# A helical minibinder against S100-A10

The binder covered a mostly helical surface of protein S100-A10, where methionines, leucines and phenylalanines formed a hydrophobic patch with a polar rim. The binder's third helix lay across the patch, while its other two helices reached the edges.

Target sequence: MPSQMEHAMETMMFTFHKFAGDKGFLTKDDLRVLMEKEFPGFLENQKDPLALDKIMKDLDQCRDGKVGFQSFFSLIAGLTIACNDYFVVHMKQKGKK

Starting binder, 77 residues: SSAEKEIRAILKALRGIVDFLIDENEENNDGSPATEQFIEDLKEIRAEIKAGAKDAEGLAKIIMKFAFSVALFRANQ

Here is the predicted structure of the unmutated complex.
């Protein structure tokens, strides 16, 4: 049976493809629609009017105006690795916490 | 349920990273709008983690919001 993290990754994959469509990448407009539909209020709560442009720039590593799944997932994978390293350092190595 | 226990374990790990980042950025807060916004985003994410998630979709949403907050902060550096 797939783990809950595998289900979460599947959900993230389906969310990406829902807005990327058959072309397989997100444009800036696709990213805007994704964020407005799935994360209402997030962009509105940023005081920076260039918040979307900056997020796009961070994810568009090839600088071709396209966010591929790899760029999207690499950020999530890095967060997952950091969580694992934190857990190992702070919980298991110290034996209690 | 087993699924709910797994989700709580994952959120506990994520909470740890979020708490660390809040502490680091508050300790090193230079007053810049980017740092203040990141702290605000992280505190919202922490509140969502504390409220929990019933299923993998809820978990995925928390992770994705955290990722977007990090992407914005990195772009401001």

All structures and effects of mutations were inferred by computation, not measured. Each variant was made from the current lead, initially the starting binder, and compared with it. Mutations were carried forward only when the variant did better.

1. The mutations were Q to L at position 37 and D to I at position 41, in helix 2. Q37 had rested against target Q46, and D41 had hydrogen-bonded to it. Together they impaired predicted binding. L37 only grazed target Q46, and I41 met it without a hydrogen bond. Binder F68 gained target I55, but that apparently did not repay the loss of polar partners at the rim.

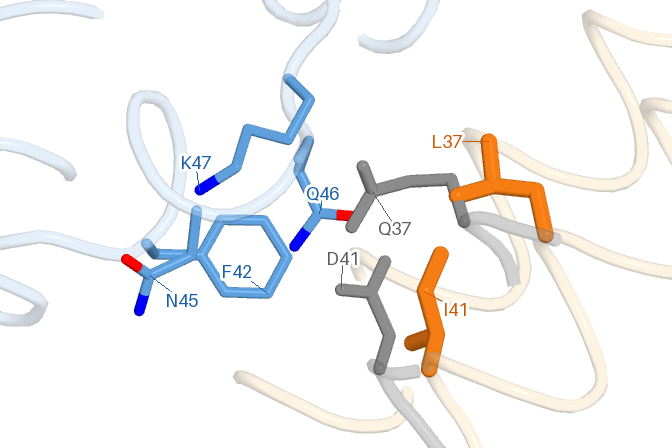
Q to L at 37 and D to I at 41 near target Q46 and K47, with old side chains gray, new ones orange and target residues blue. Each close-up shows one of several predicted models, with close polar atoms joined by dashes; the text counts only contacts that most of the models share.

2. In helix 3 came F to W at position 68 and L to I at position 72. F68 had sat among target L31, L34, M35, F39, F42 and F72, and L72 against target Q46, A51, K54 and I55. The variant was predicted to attach far less firmly and could not be placed reliably. The larger indole may have overfilled the pocket, or the β-branched isoleucine may have fitted poorly.

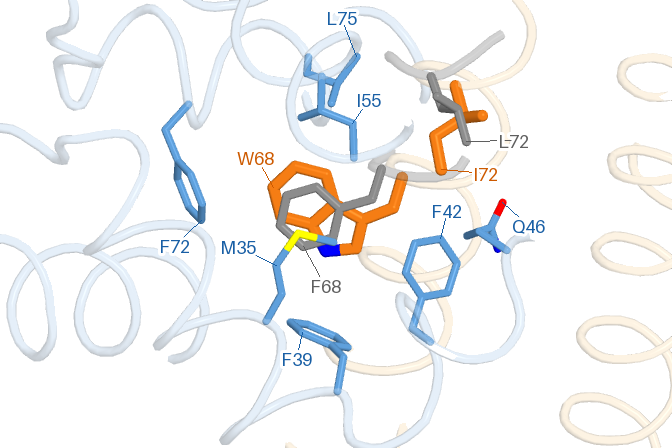
F to W at 68 and L to I at 72 among target M35, F39, F42 and I55.

3. This variant combined K to R at position 65 with R to I at position 74. K65 had lain along target F39 and F42, and R74 had formed a salt bridge with target D58. My read of the prediction was a large loss in affinity. No dependable pose emerged, though isoleucine could not have kept the salt bridge, a plausible cost.

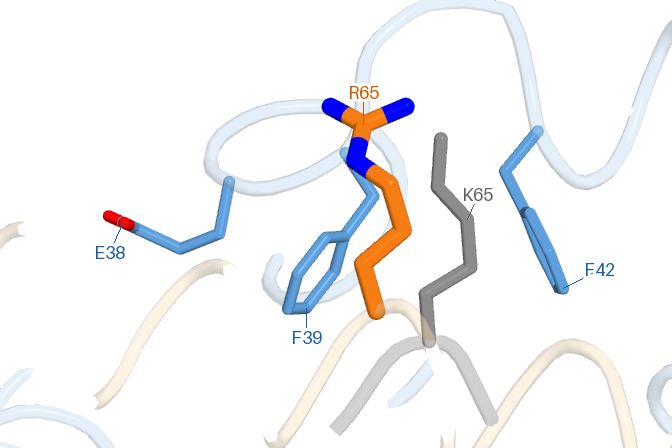
K to R at 65 beside target E38, F39 and F42.

4. Next came S to E at position 69, which had grazed target F42, and R to Q at position 74, the partner of target D58. Predicted affinity fell, and the placement was uncertain. A carboxylate beside an aromatic ring and the loss of a charge pair could each have hurt.

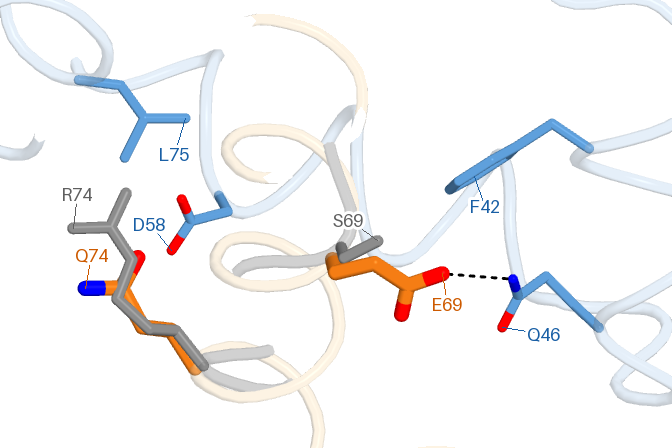
S to E at 69 and R to Q at 74 with target F42 and D58.

5. The mutations L to F at position 59 and A to G at position 67 replaced side chains touching target A8 and L75, respectively. The modelled interaction was disfavoured, with no trustworthy contacts to inspect. Glycine may have loosened helix 3, or phenylalanine may have crowded target A8.

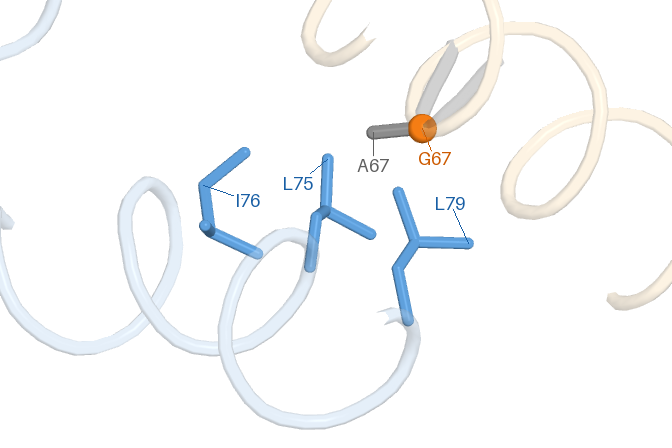
A to G at 67 facing target L75, I76 and L79.

6. Here I to W at position 17 accompanied A to L at position 71. I17, in helix 1, had contacted target A82, C83 and Y86, and A71 had touched target D58. Introducing the pair weakened predicted binding and left the pose unresolved. Both added bulk, so I suspected crowding.

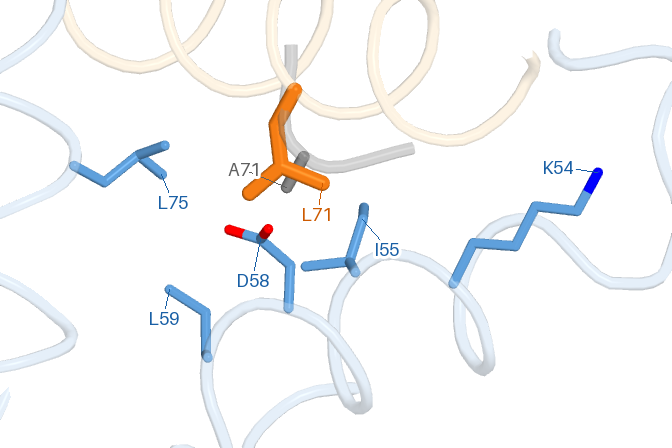
A to L at 71 near target I55, D58, L59 and L75.

7. This variant carried E to Y at position 57 and M to W at position 64. E57 had only brushed target T11, whereas M64 had nestled among target M12, F39 and F72. The binder was expected to hold much less firmly. Its position was uncertain, but a rigid indole may not have fitted where flexible methionine had.

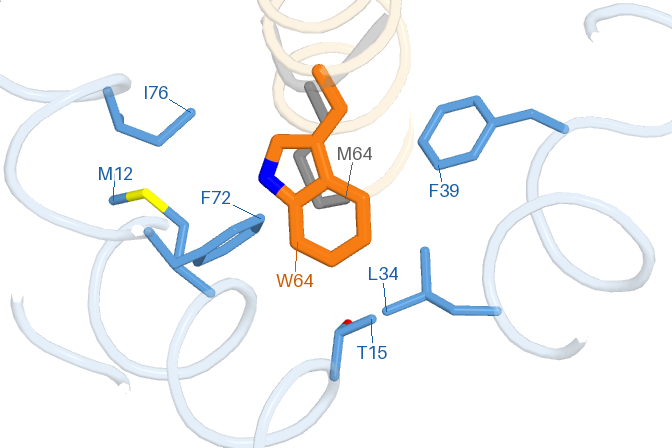
M to W at 64 among target M12, F39 and F72.

8. The neighbouring mutations M to L at position 64 and K to G at position 65 altered residues that together had covered target M12, F39, F42 and F72. I read the prediction as a large drop in affinity, with no credible pose. Glycine removed the lysine's aliphatic stem and may have weakened the helix, while branched leucine may have been a poor substitute for methionine.

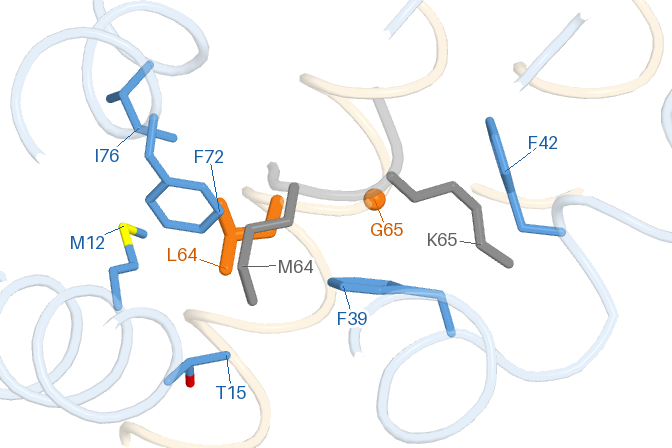
M to L at 64 and K to G at 65 with target M12, F39 and F42.

9. The mutations were I to T at position 7, which had touched target Q4, and A to L at position 56, which had touched target H7 and A8. Computed affinity fell sharply, and the complex was poorly defined. Threonine offered less nonpolar surface, and leucine perhaps needed more room than the target's first helix allowed.

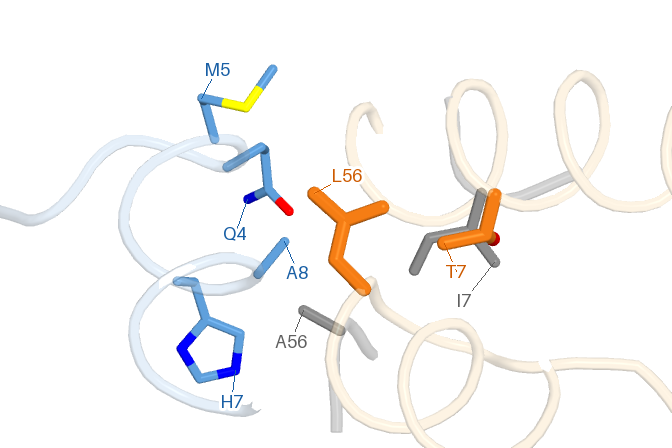
I to T at 7 and A to L at 56 beside target Q4, H7 and A8.

10. This variant paired Q to I at position 37 with K to R at position 65. Q37 had leaned on target Q46, and K65 on target F39 and F42. The predicted interaction was disfavoured, without a reliable placement. Isoleucine may have suited the polar loop poorly, but the arginine, shared with variant 3, could also have contributed.

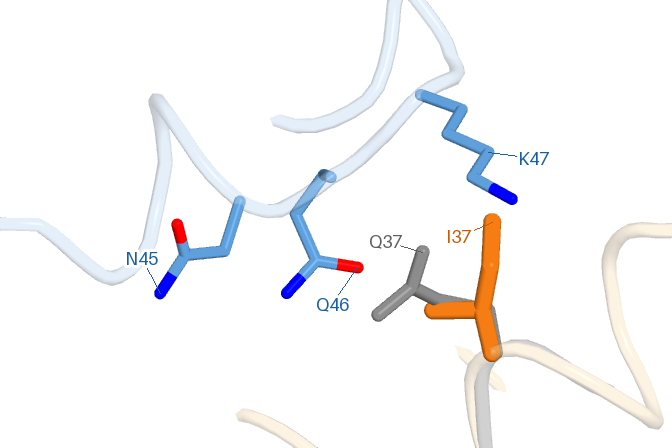
Q to I at 37, laid onto the earlier design's pose, near target N45, Q46 and K47.

11. Next came D to N at position 41 and S to F at position 69. D41 had hydrogen-bonded to target Q46, and S69 had skimmed target F42. In this binder the pair greatly improved predicted binding, and the variant became the current lead. N41 kept the hydrogen bond, and F69 settled against target F42. Binder F68 gained target I55, while binder A56 lost target A8. Aromatic packing plausibly extended the hydrophobic interface, although removing the charge at 41 may also have helped.

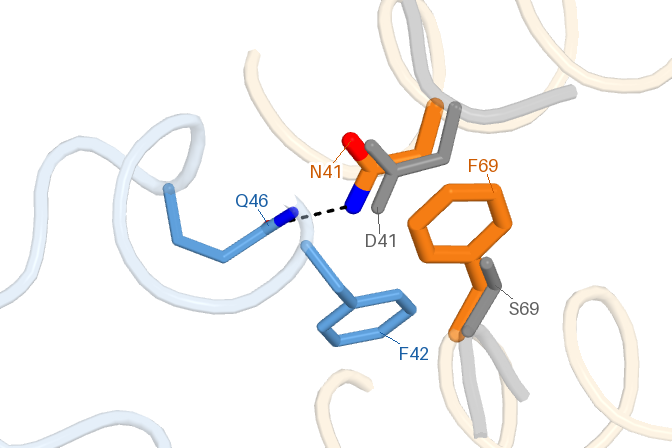
D to N at 41 and S to F at 69 with target F42 and Q46.

12. The mutations were L to R at position 21 and N to S at position 76. L21 had made no consistent target contact, while N76 had touched and hydrogen-bonded to target K54. The variant was predicted to attach more firmly and became the current lead, retaining N41 and F69. R21 found no lasting partner on the target, S76 only grazed target K54, and binder A60 gained target M12. These contacts did not readily explain the gain.

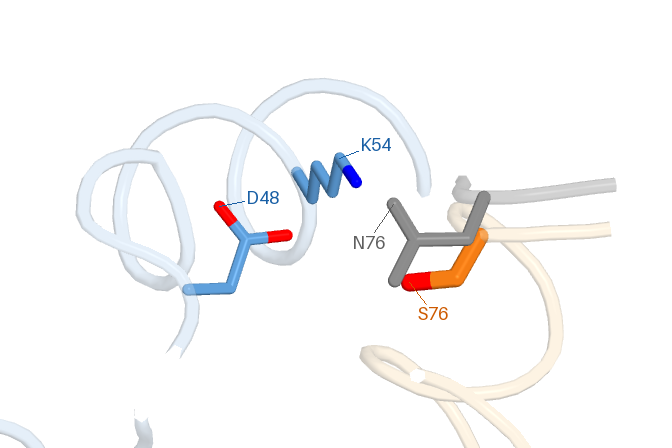
N to S at 76 near target D48 and K54.

13. Here A to S at position 56 came with A to F at position 67. The alanines had touched target H7 and L75, respectively. The prediction pointed to a large loss in affinity and gave no dependable pose. I suspected that the ring could not fit where helix 3 ran close to the target, though the serine was not tested separately.

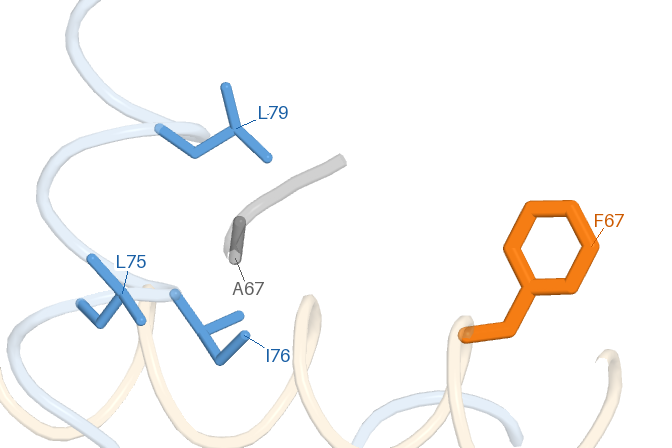
A to F at 67, laid onto the earlier design's pose, facing target L75, I76 and L79.

14. This variant combined E to T at position 6 with A to M at position 56. E6 had lain against target S3 and Q4, hydrogen-bonding to the latter's backbone, and A56 had touched target H7. Expected affinity dropped steeply. T6 scarcely reached target Q4, and M56 contacted that residue instead of target H7. Binder I7, I10 and L59 lost target Q4, M5 and A8, respectively, suggesting that this whole edge had loosened.

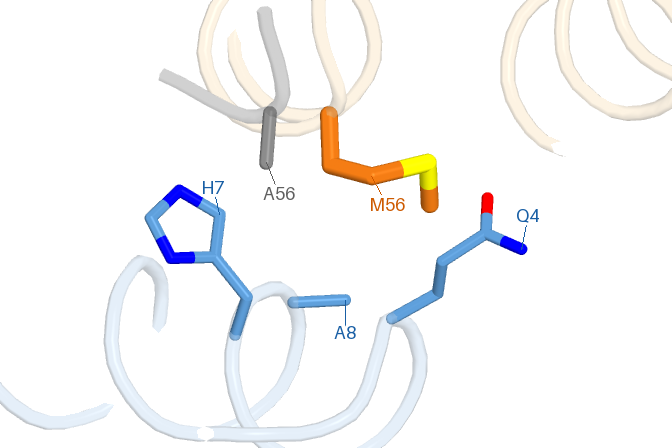
A to M at 56 beside target Q4, H7 and A8.

15. Helix 2 received Q to S at position 37 and N to Q at position 41. Q37 had touched target Q46 and hydrogen-bonded to the backbone of target K47, and N41 had hydrogen-bonded to target Q46. The modelled interaction was strongly disfavoured, and the pose unclear. Both replacements were polar, so side-chain length probably mattered for these bonds.

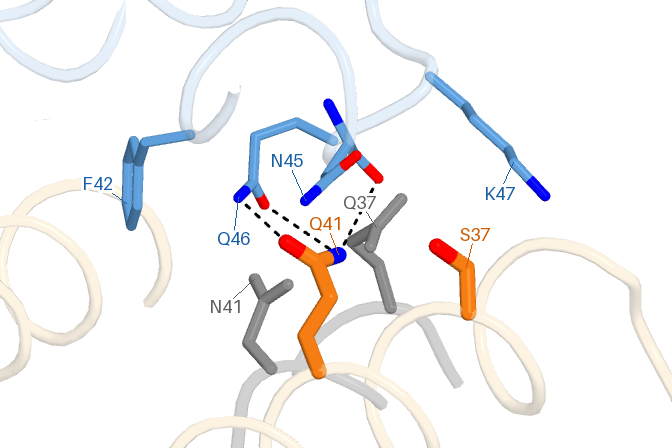
Q to S at 37 and N to Q at 41 near target N45, Q46 and K47.

16. The mutations were A to D at position 67, which had touched target L75, and R to K at position 74, which had paired with target D58. They severely impaired predicted binding, leaving no reliable placement. Burying a carboxylate against hydrophobic residues seemed the likelier cause, though lysine may not have reproduced arginine's salt bridge.

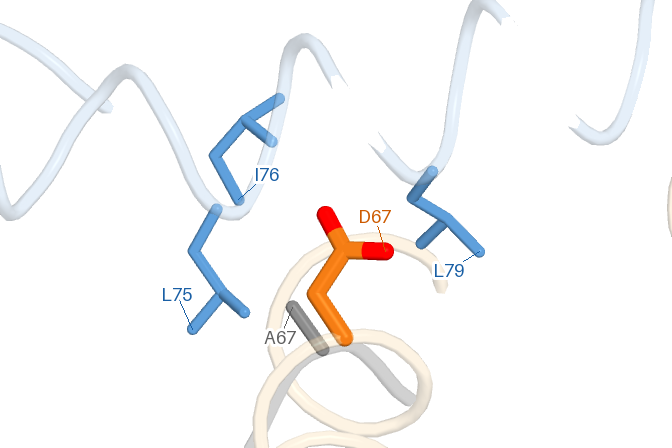
A to D at 67, laid onto the earlier design's pose, facing target L75, I76 and L79.

17. This variant carried A to L at position 71 and S to N at position 76. A71 had rested on target D58, and S76 had brushed target K54. The binder was predicted to attach far less firmly. Yet L71 reached target I55, D58, L59 and L75, and N76 regained its hydrogen bond to target K54. Binder Q37, A67 and F68 also gained contacts, but binder L14, I17 and K61 lost packing against target C83, A82 and E38, respectively. The leucine may have shifted the binder, trading distant contacts for local ones, though its effect was not isolated.

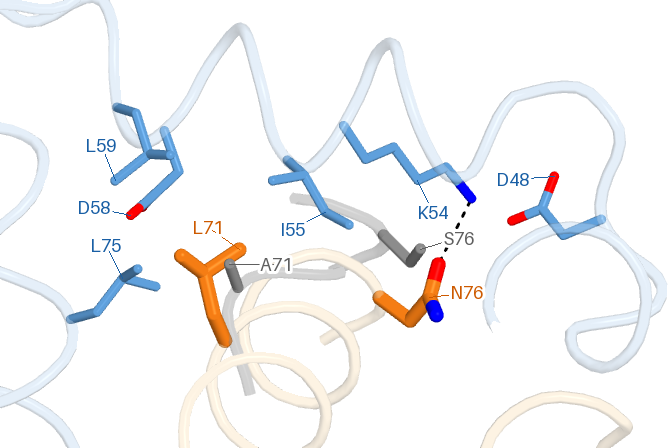
A to L at 71 and S to N at 76 with target K54, I55, D58, L59 and L75.

The best design was variant 12, carrying R21, N41, F69 and S76, and it was predicted to bind far better than the starting binder.

Final sequence: SSAEKEIRAILKALRGIVDFRIDENEENNDGSPATEQFIENLKEIRAEIKAGAKDAEGLAKIIMKFAFFVALFRASQ

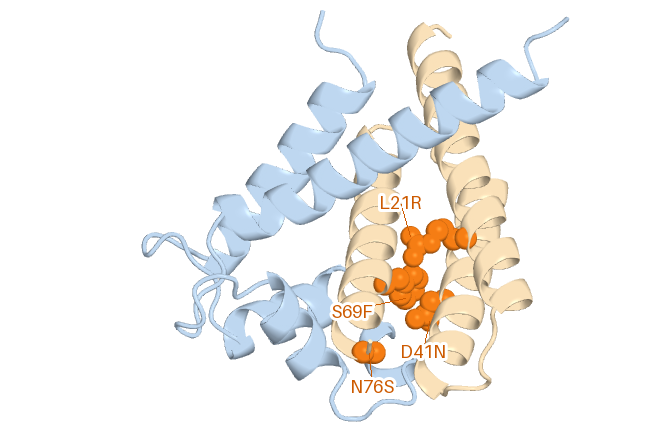
The final complex, with the target pale blue, the binder pale orange and side chains that differ from the start as orange spheres.

The predictions favoured a hydrophobic face on binder helix 3, with F68 in the central pocket, flexible M64 and aliphatic L72 flanking it, and K65 and aromatic F69 against target F42. They favoured small alanines at binder positions 56, 67 and 71. At the rim they preferred polar side chains of suitable reach: E6 for the backbone of target Q4, Q37 and N41 for the target's Q46–K47 loop, and R74 for target D58. Binder R21 and S76 were favoured together, for unclear reasons.

Because mutations always came in pairs, these preferences remained inferences. The predictions argued against tryptophan at binder positions 64 or 68, extra bulk at those alanines, glycine in helix 3, acidic groups facing the hydrophobic patch, and hydrophobic replacements for the polar contacts at the rim.